# A nanobody against the PUA domain of pseudouridine synthase B

The surface we are looking at consists of a short stretch of helix, a strand and the neighbouring loops, mixing hydrophobic side chains with serines and asparagines. It belongs to our target, the PUA domain of probable tRNA pseudouridine synthase B from Thermoplasma volcanium, and a nanobody covers it with its three CDR loops and part of its framework. All the structures and binding outcomes here come from computation, not from measurement.

Here is the target: YPKIVAKKSAVENIAHGSDLYVGGVKLIDGNFQKGDRVCVLSEDNELLGTGIARCDSSNLFMKVVDFDHIFVEAKHG

And here is the starting nanobody: QVQLVETGGGLVQPGGSLRLSCTASGFTEKTVNLLWVRQAPGKGLEWLSGINVATGTISYARSVKGRFTISRDNAKNTLYLQMNSLQPDDTAVYFCVKLVYNPSTNIYQFYWGQGTQVTVSS

Co-folded model of the target and the binder:
């Protein structure tokens, strides 16, 4: 799958069940179109989740990924 | 060294207007997307508007559609945001964002400006 690297600041939001928004994207490795399956990695290359792209890799706006699987857990309060 | 510099922020009364500017320098990679994003106090980042460089297509968030206008001047390497009918909940730091693409590496990368503060208060 095309790889989207999330910012460190977005990791906790993803762990709490948030989808990935444009403000949380650090970089994109590969090309995708709306509807493609993508994976989302941390800056340390750890898998955070997988989901469906909501925009093209060349034209980002608002929500970028709807997650269908999240592999990172939220910290206990 | 690549740079994005926002200007034009400040204090304005409700109903007022501001025009933000973002000047780019030092970029050699292909620009594919130009964005405005904001962060209100204690909130996450909110996408506002963007330009698809290849098609010229412009998009707006529902919260700003009809009030804000994105534009650019390619000769000056400058992106603009005209903001009208400003309200207190538009108070935020506003960021210019450039998405570039390197076809040799197949990587898209974001560059962010330092942000400019907009405060809407009576």
């Amino acid at each position: 799958y095309p790889k989207i690297v999330a910012k460190k600041s977005a990791v906790e939001n993803i762990a709490h069940g948030s989808d990935l928004y444009v403000g949380g994207v650090k970089l994109i490795d590969g090309n995708f179109q709306k509807g493609d399956r993508v994976c989302v990695l941390s800056e340390d290359n750890e898998l955070l989740g997988t989901g469906i792209a909501r925009c093209d890799s060349s034209n980002l706006f608002m929500k970028v990924v709807d997650f269908d699987h999240i592999f990172v857990e939220a910290k206990h309060g | 060294q690549v740079q994005l510099v926002e200007t034009g922020g400040g204090l304005v009364q409700p109903g007022g207007s501001l025009r933000l500017s973002c000047t780019a320098s030092g970029f050699t990679e292909k620009t594919v997307n130009l964005l405005w994003v904001r962060q209100a106090p204690g909130k996450g980042l909110e996408w506002l508007s963007g330009i698809n460089v290849a098609t010229g297509t412009i998009s707006y968030a529902r919260s700003v559609k009809g009030r804000f206008t994105i534009s650019r001047d390619n000769a000056k390497n400058t992106l603009y945001l005209q903001m009208n009918s400003l309200q207190p909940d538009d108070t935020a730091v506003y960021f210019c964002v450039k998405l570039v693409y390197n076809p040799s590496t197949n990587i898209y990368q974001f560059y962010w400006g330092q942000g400019t503060q907009v405060t809407v208060s009576s």

We number each chain sequentially, without an antibody scheme. Each step makes one mutation in the parent, the best design so far, and is judged against it.

## CDR3 along the target's strand

We begin with nanobody Tyr108 to Arg, which is predicted to be deleterious. The tyrosine lies against target Ile28, Asn31, Ser57 and Ser58, hydrogen bonds to Asn31 and Ser57, and pairs its backbone with that of Ile28. Arginine yields no reliable model of the complex, perhaps because a flexible, charged chain replaces the ring poorly.

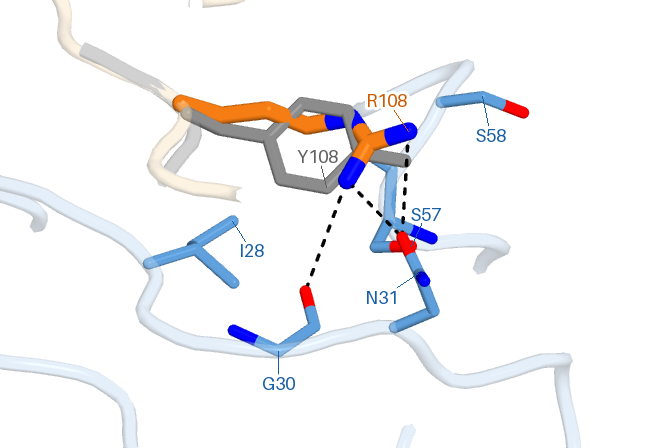
Tyr108 (gray) to Arg (orange), with target Ile28, Gly30, Asn31, Ser57 and Ser58 in blue. Each close-up shows one of several predicted models, with close polar atoms joined by dashes; the text follows the consensus of the predictions, so the two can differ.

Tyr108 to Trp is predicted to be strongly deleterious. The side chain stays aromatic, yet the nanobody's placement is again uncertain. Tryptophan is bulkier and lacks the hydroxyl, so it probably cannot reproduce tyrosine's fit.

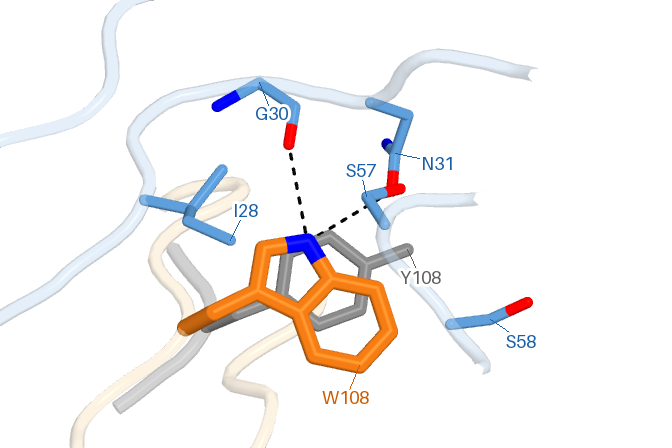
Tyr108 to Trp, beside target Ile28, Asn31 and Ser57.

One residue along, Gln109 to Arg is predicted to be beneficial. Glutamine only grazes target Lys26 and Leu27, and arginine just brushes Leu27, so the contacts do not explain the gain. Arg109 joins the parent.

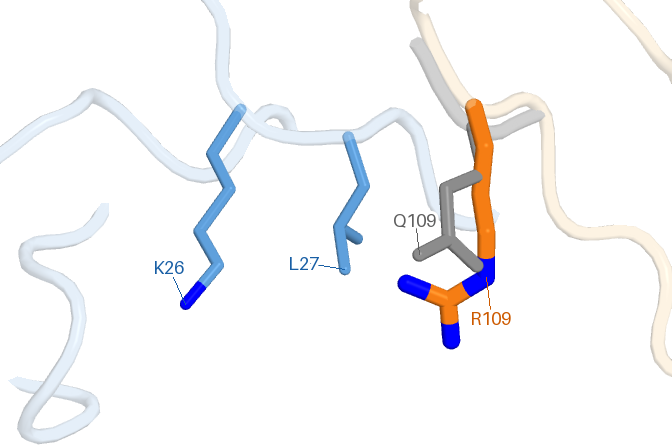
Gln109 to Arg, with target Lys26 and Leu27.

For Leu99 to Asp, the prediction is strongly deleterious. Leucine rests against target Ser58 and Leu60, whereas the aspartate variant cannot be placed with confidence. Burying a charge beside the hydrophobic Leu60 is likely to be costly.

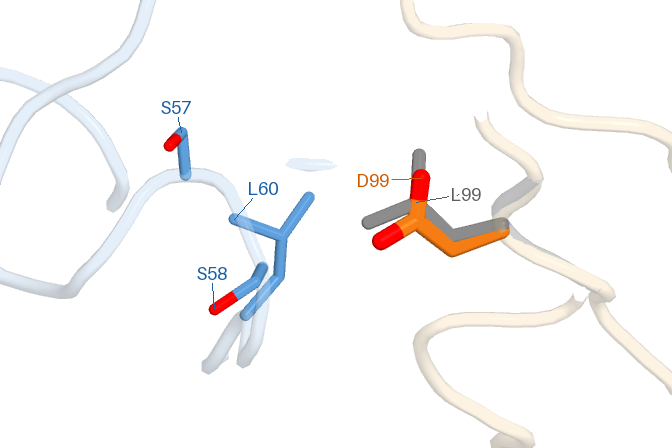
Leu99 to Asp, overlaid on the parent's pose, with target Ser57, Ser58 and Leu60.

Asn106 to Arg is predicted to be highly deleterious. Asparagine makes a backbone-to-backbone hydrogen bond with target Gly30 and also bonds to Asn31. No dependable arrangement emerges with arginine, whose length or charge may be hard to accommodate at this loop.

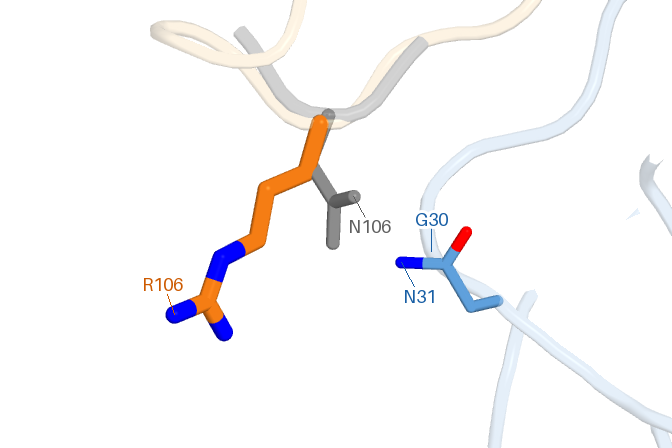
Asn106 to Arg, near target Gly30 and Asn31.

Next comes Ile107 to Tyr, predicted to be strongly deleterious. Isoleucine sits against Leu27 and Asp29 of the target's strand. With tyrosine the docking becomes uncertain, suggesting that a large ring fits here less well than a compact, branched side chain.

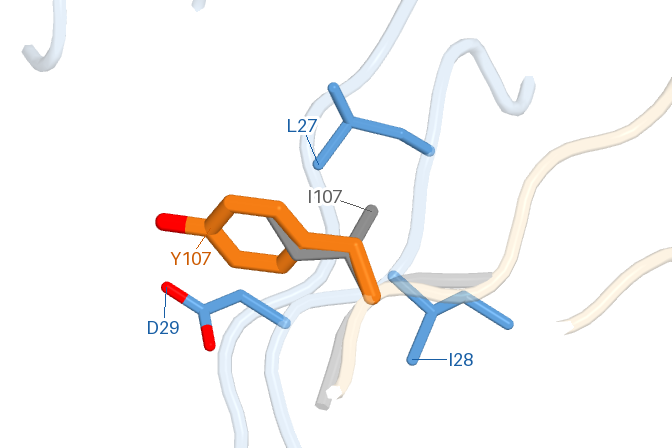
Ile107 to Tyr, overlaid on the parent's pose, with target Leu27, Ile28 and Asp29.

## CDR2

In the nanobody's second loop, Ile58 to Thr is predicted to be strongly beneficial. Neither residue keeps a steady contact with the target. A smaller, more polar side chain might suit the shape or exposure of the loop, but that is conjecture. We carry Thr58 forward alongside Arg109.

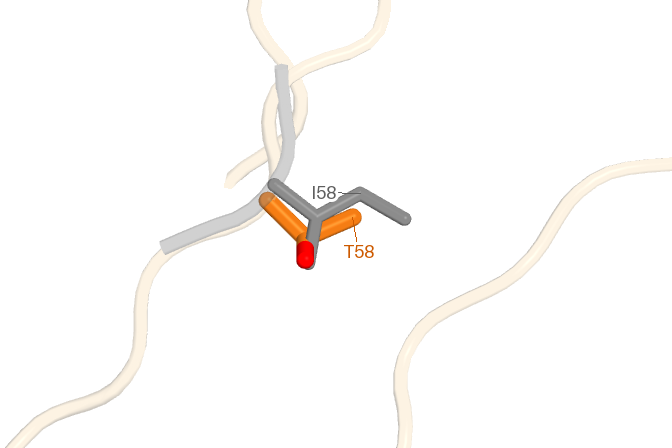
Ile58 to Thr, with no target residue near enough to be drawn.

## CDR3 and CDR1 against the target's loops

Back in CDR3, Tyr108 to Ser is predicted to be strongly deleterious. Serine keeps a hydroxyl, but no trustworthy complex results. It is probably too short to reach target Asn31 and Ser57 as tyrosine does, and it has no ring to lay against Ile28.

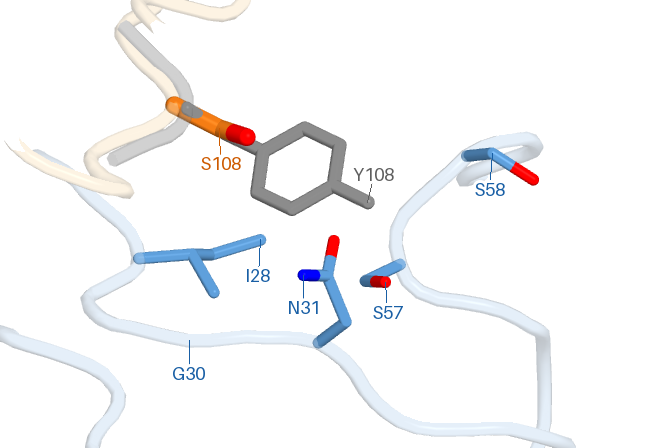
Tyr108 to Ser, with target Ile28, Asn31 and Ser57.

With Tyr101 to Thr, we get a highly deleterious prediction. This tyrosine makes only glancing contact with target Asn31, yet the threonine variant has no well-defined position on the target. So slight a contact does not account for the loss.

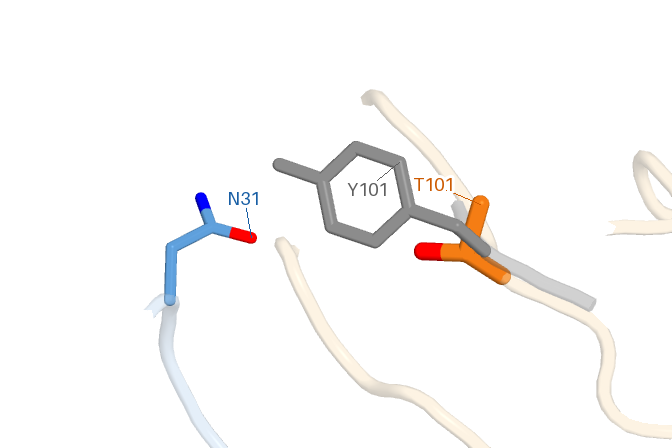
Tyr101 to Thr, beside target Asn31.

Tyr108 to Val is predicted to be strongly deleterious. The modelled complex is unreliable, and chemistry suggests why: valine offers less surface to target Ile28 and Ser58, and its side chain cannot hydrogen bond to Asn31 or Ser57.

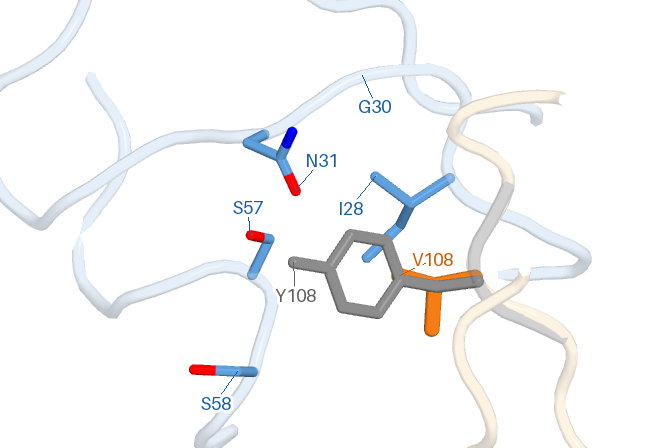
Tyr108 to Val, overlaid on the parent's pose, with target Ile28, Asn31 and Ser57.

Turning to CDR1, Val32 to Tyr is predicted to be severely deleterious. Valine tucks against target Ser58, while tyrosine leaves the binding geometry unresolved. There may simply be too little room for a ring.

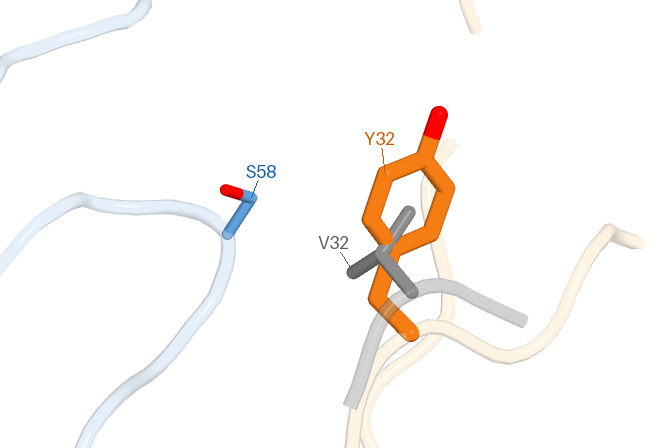
Val32 to Tyr, next to target Ser58.

Tyr101 to Arg, in CDR3, is predicted to be strongly deleterious. Arginine skims target Asn31 just as tyrosine does, but contacts disappear elsewhere. Nanobody Trp47 loses its hydrogen bond to the backbone of target Leu60, nanobody Leu99 leaves target Ser58, and nanobody Phe110 leaves target Ile28. Together with the threonine result, this suggests that Tyr101 helps hold the nanobody's binding surface in shape.

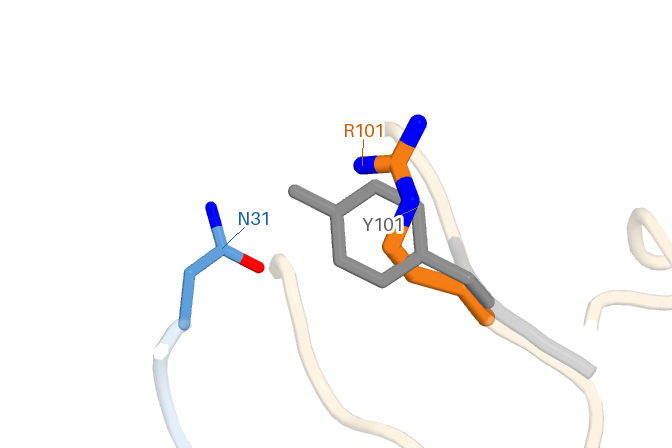
Tyr101 to Arg, beside target Asn31.

The prediction for Asn33 to Gly, in CDR1, is strongly deleterious. Asparagine lies against target Ser58 and Asn59, and hydrogen bonds to both Asn59 and the backbone of Leu60. Glycine gives no convincing complex, plausibly because it has no amide side chain to engage this loop.

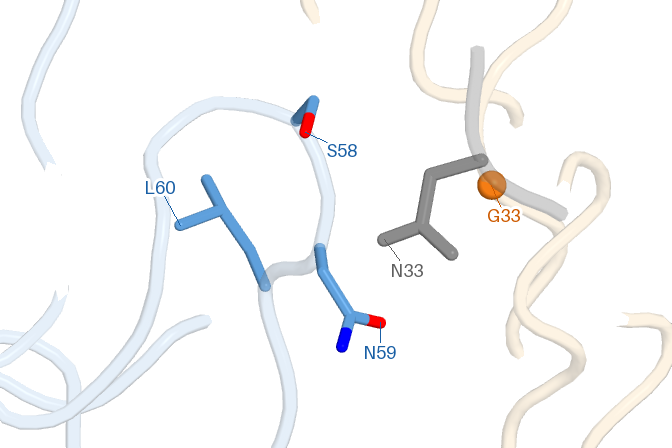
Asn33 to Gly, with target Ser58, Asn59 and Leu60.

Tyr108 to Ala is predicted to be highly deleterious. Alanine could in principle keep the backbone bond to target Ile28, but the nanobody can no longer be placed reliably. We can infer that the ring's packing and the side chain's hydrogen bonding matter beyond that backbone pairing.

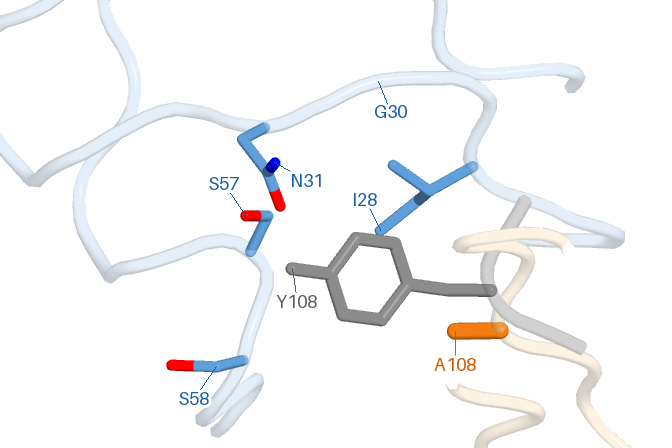
Tyr108 to Ala, with target Ile28, Asn31 and Ser57.

## The hydrophobic patch and its polar neighbours

In CDR3, Phe110 to Leu is predicted to be beneficial. Phenylalanine contacts target Val25, Leu27, Ile28 and Leu60. Leucine keeps only Val25 and Leu60, but nanobody Arg109 now settles against target Leu27. The smaller hydrophobic residue may let its neighbour approach the strand more closely. Leu110 enters the parent, with Thr58 and Arg109.

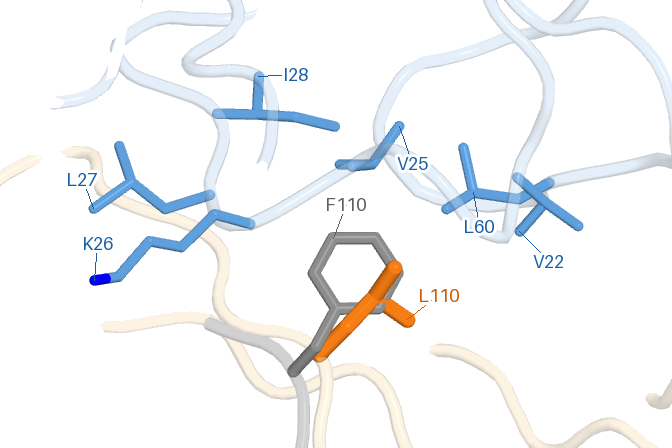
Phe110 to Leu, among target Val25, Leu27, Ile28 and Leu60.

On this parent, Tyr108 to Glu is predicted to be strongly deleterious. Tyrosine still bridges target Ile28, Asn31, Ser57 and Ser58, whereas the glutamate variant has no secure placement. Glutamate can accept hydrogen bonds, but it lacks the ring and probably pays to shed the water around its charge.

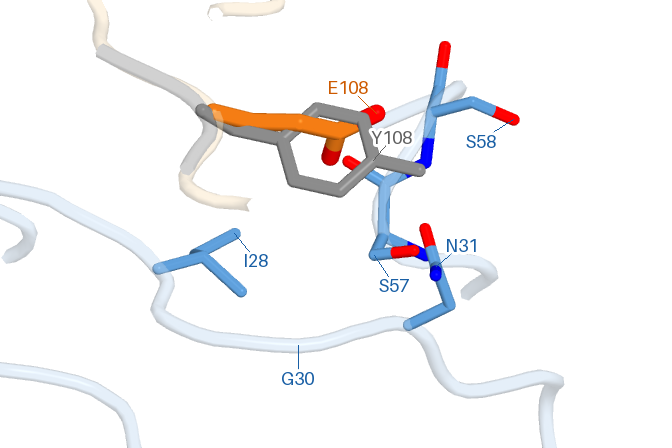
Tyr108 to Glu, overlaid on the parent's pose, with target Ile28, Asn31 and Ser57.

Asn33 to Gly, now in the presence of Leu110, is predicted to be strongly deleterious. This time the model is interpretable, and glycine keeps none of asparagine's contacts with target Ser58, Asn59 and Leu60. Nanobody Val32 also parts from target Ser58, nanobody Ser59 from target Phe61, and nanobody Trp47 loses its bond to the backbone of target Leu60. A new contact between nanobody Leu45 and target Gly23 does not compensate. Asn33 appears to position its neighbours along this whole loop.

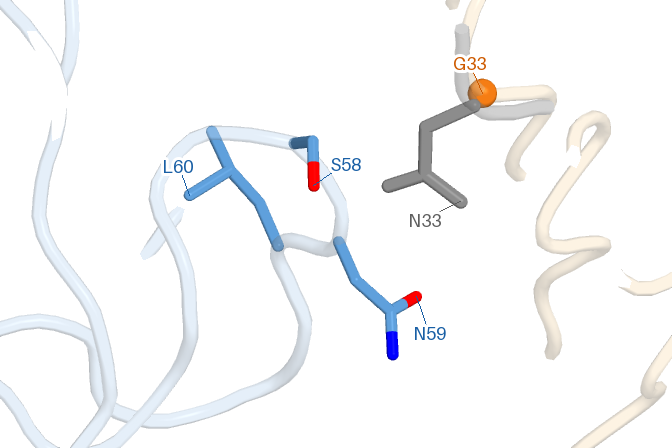
Asn33 to Gly, facing target Ser58, Asn59 and Leu60.

Asn106 to Gly is predicted to be neutral. The hydrogen bond to target Asn31 goes, while the backbone bond to Gly30 survives. The asparagine side chain therefore seems dispensable, although the arginine result warns that not every replacement fits. The parent keeps Asn106.

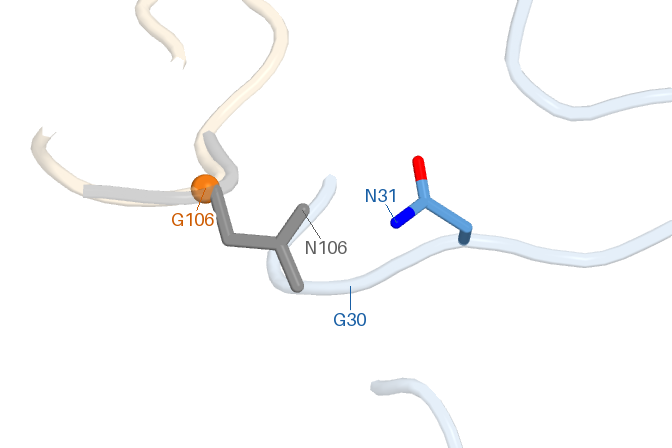
Asn106 to Gly, near target Gly30 and Asn31.

## The whole interface

The best design combines Ile58 to Thr, Gln109 to Arg and Phe110 to Leu. It is predicted to be far better than the start, and its interface is modelled with confidence.

Here is its sequence: QVQLVETGGGLVQPGGSLRLSCTASGFTEKTVNLLWVRQAPGKGLEWLSGINVATGTTSYARSVKGRFTISRDNAKNTLYLQMNSLQPDDTAVYFCVKLVYNPSTNIYRLYWGQGTQVTVSS

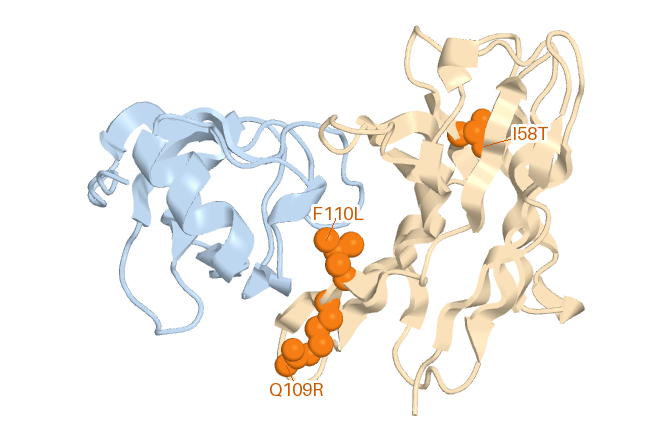
The final complex, with the target pale blue, the nanobody pale orange and the side chains that differ from the start as orange spheres.

So what does this target want from a binder? The predictions favor a CDR3 whose backbone pairs with target Ile28 and Gly30, with tyrosine at nanobody position 108 linking the strand to the loops. Every alternative tried there, whether small, charged or a larger aromatic, does worse. They also favor Asn33 in CDR1 to hydrogen bond with target Asn59 and Leu60, and Tyr101 in CDR3, despite its scant direct contact.

Around these, the predictions favor modest aliphatic side chains at nanobody positions 32, 99, 107 and 110, arginine at 109 and threonine at 58. Framework Trp47 and Trp112 also touch the target, though neither is varied here. Position 106 accepts asparagine or glycine. On this computed evidence, we should avoid tyrosine's bulk at 32 or 107, a negative charge at 99, arginine at 106, replacing the ring at 101, and removing the side chain at 33.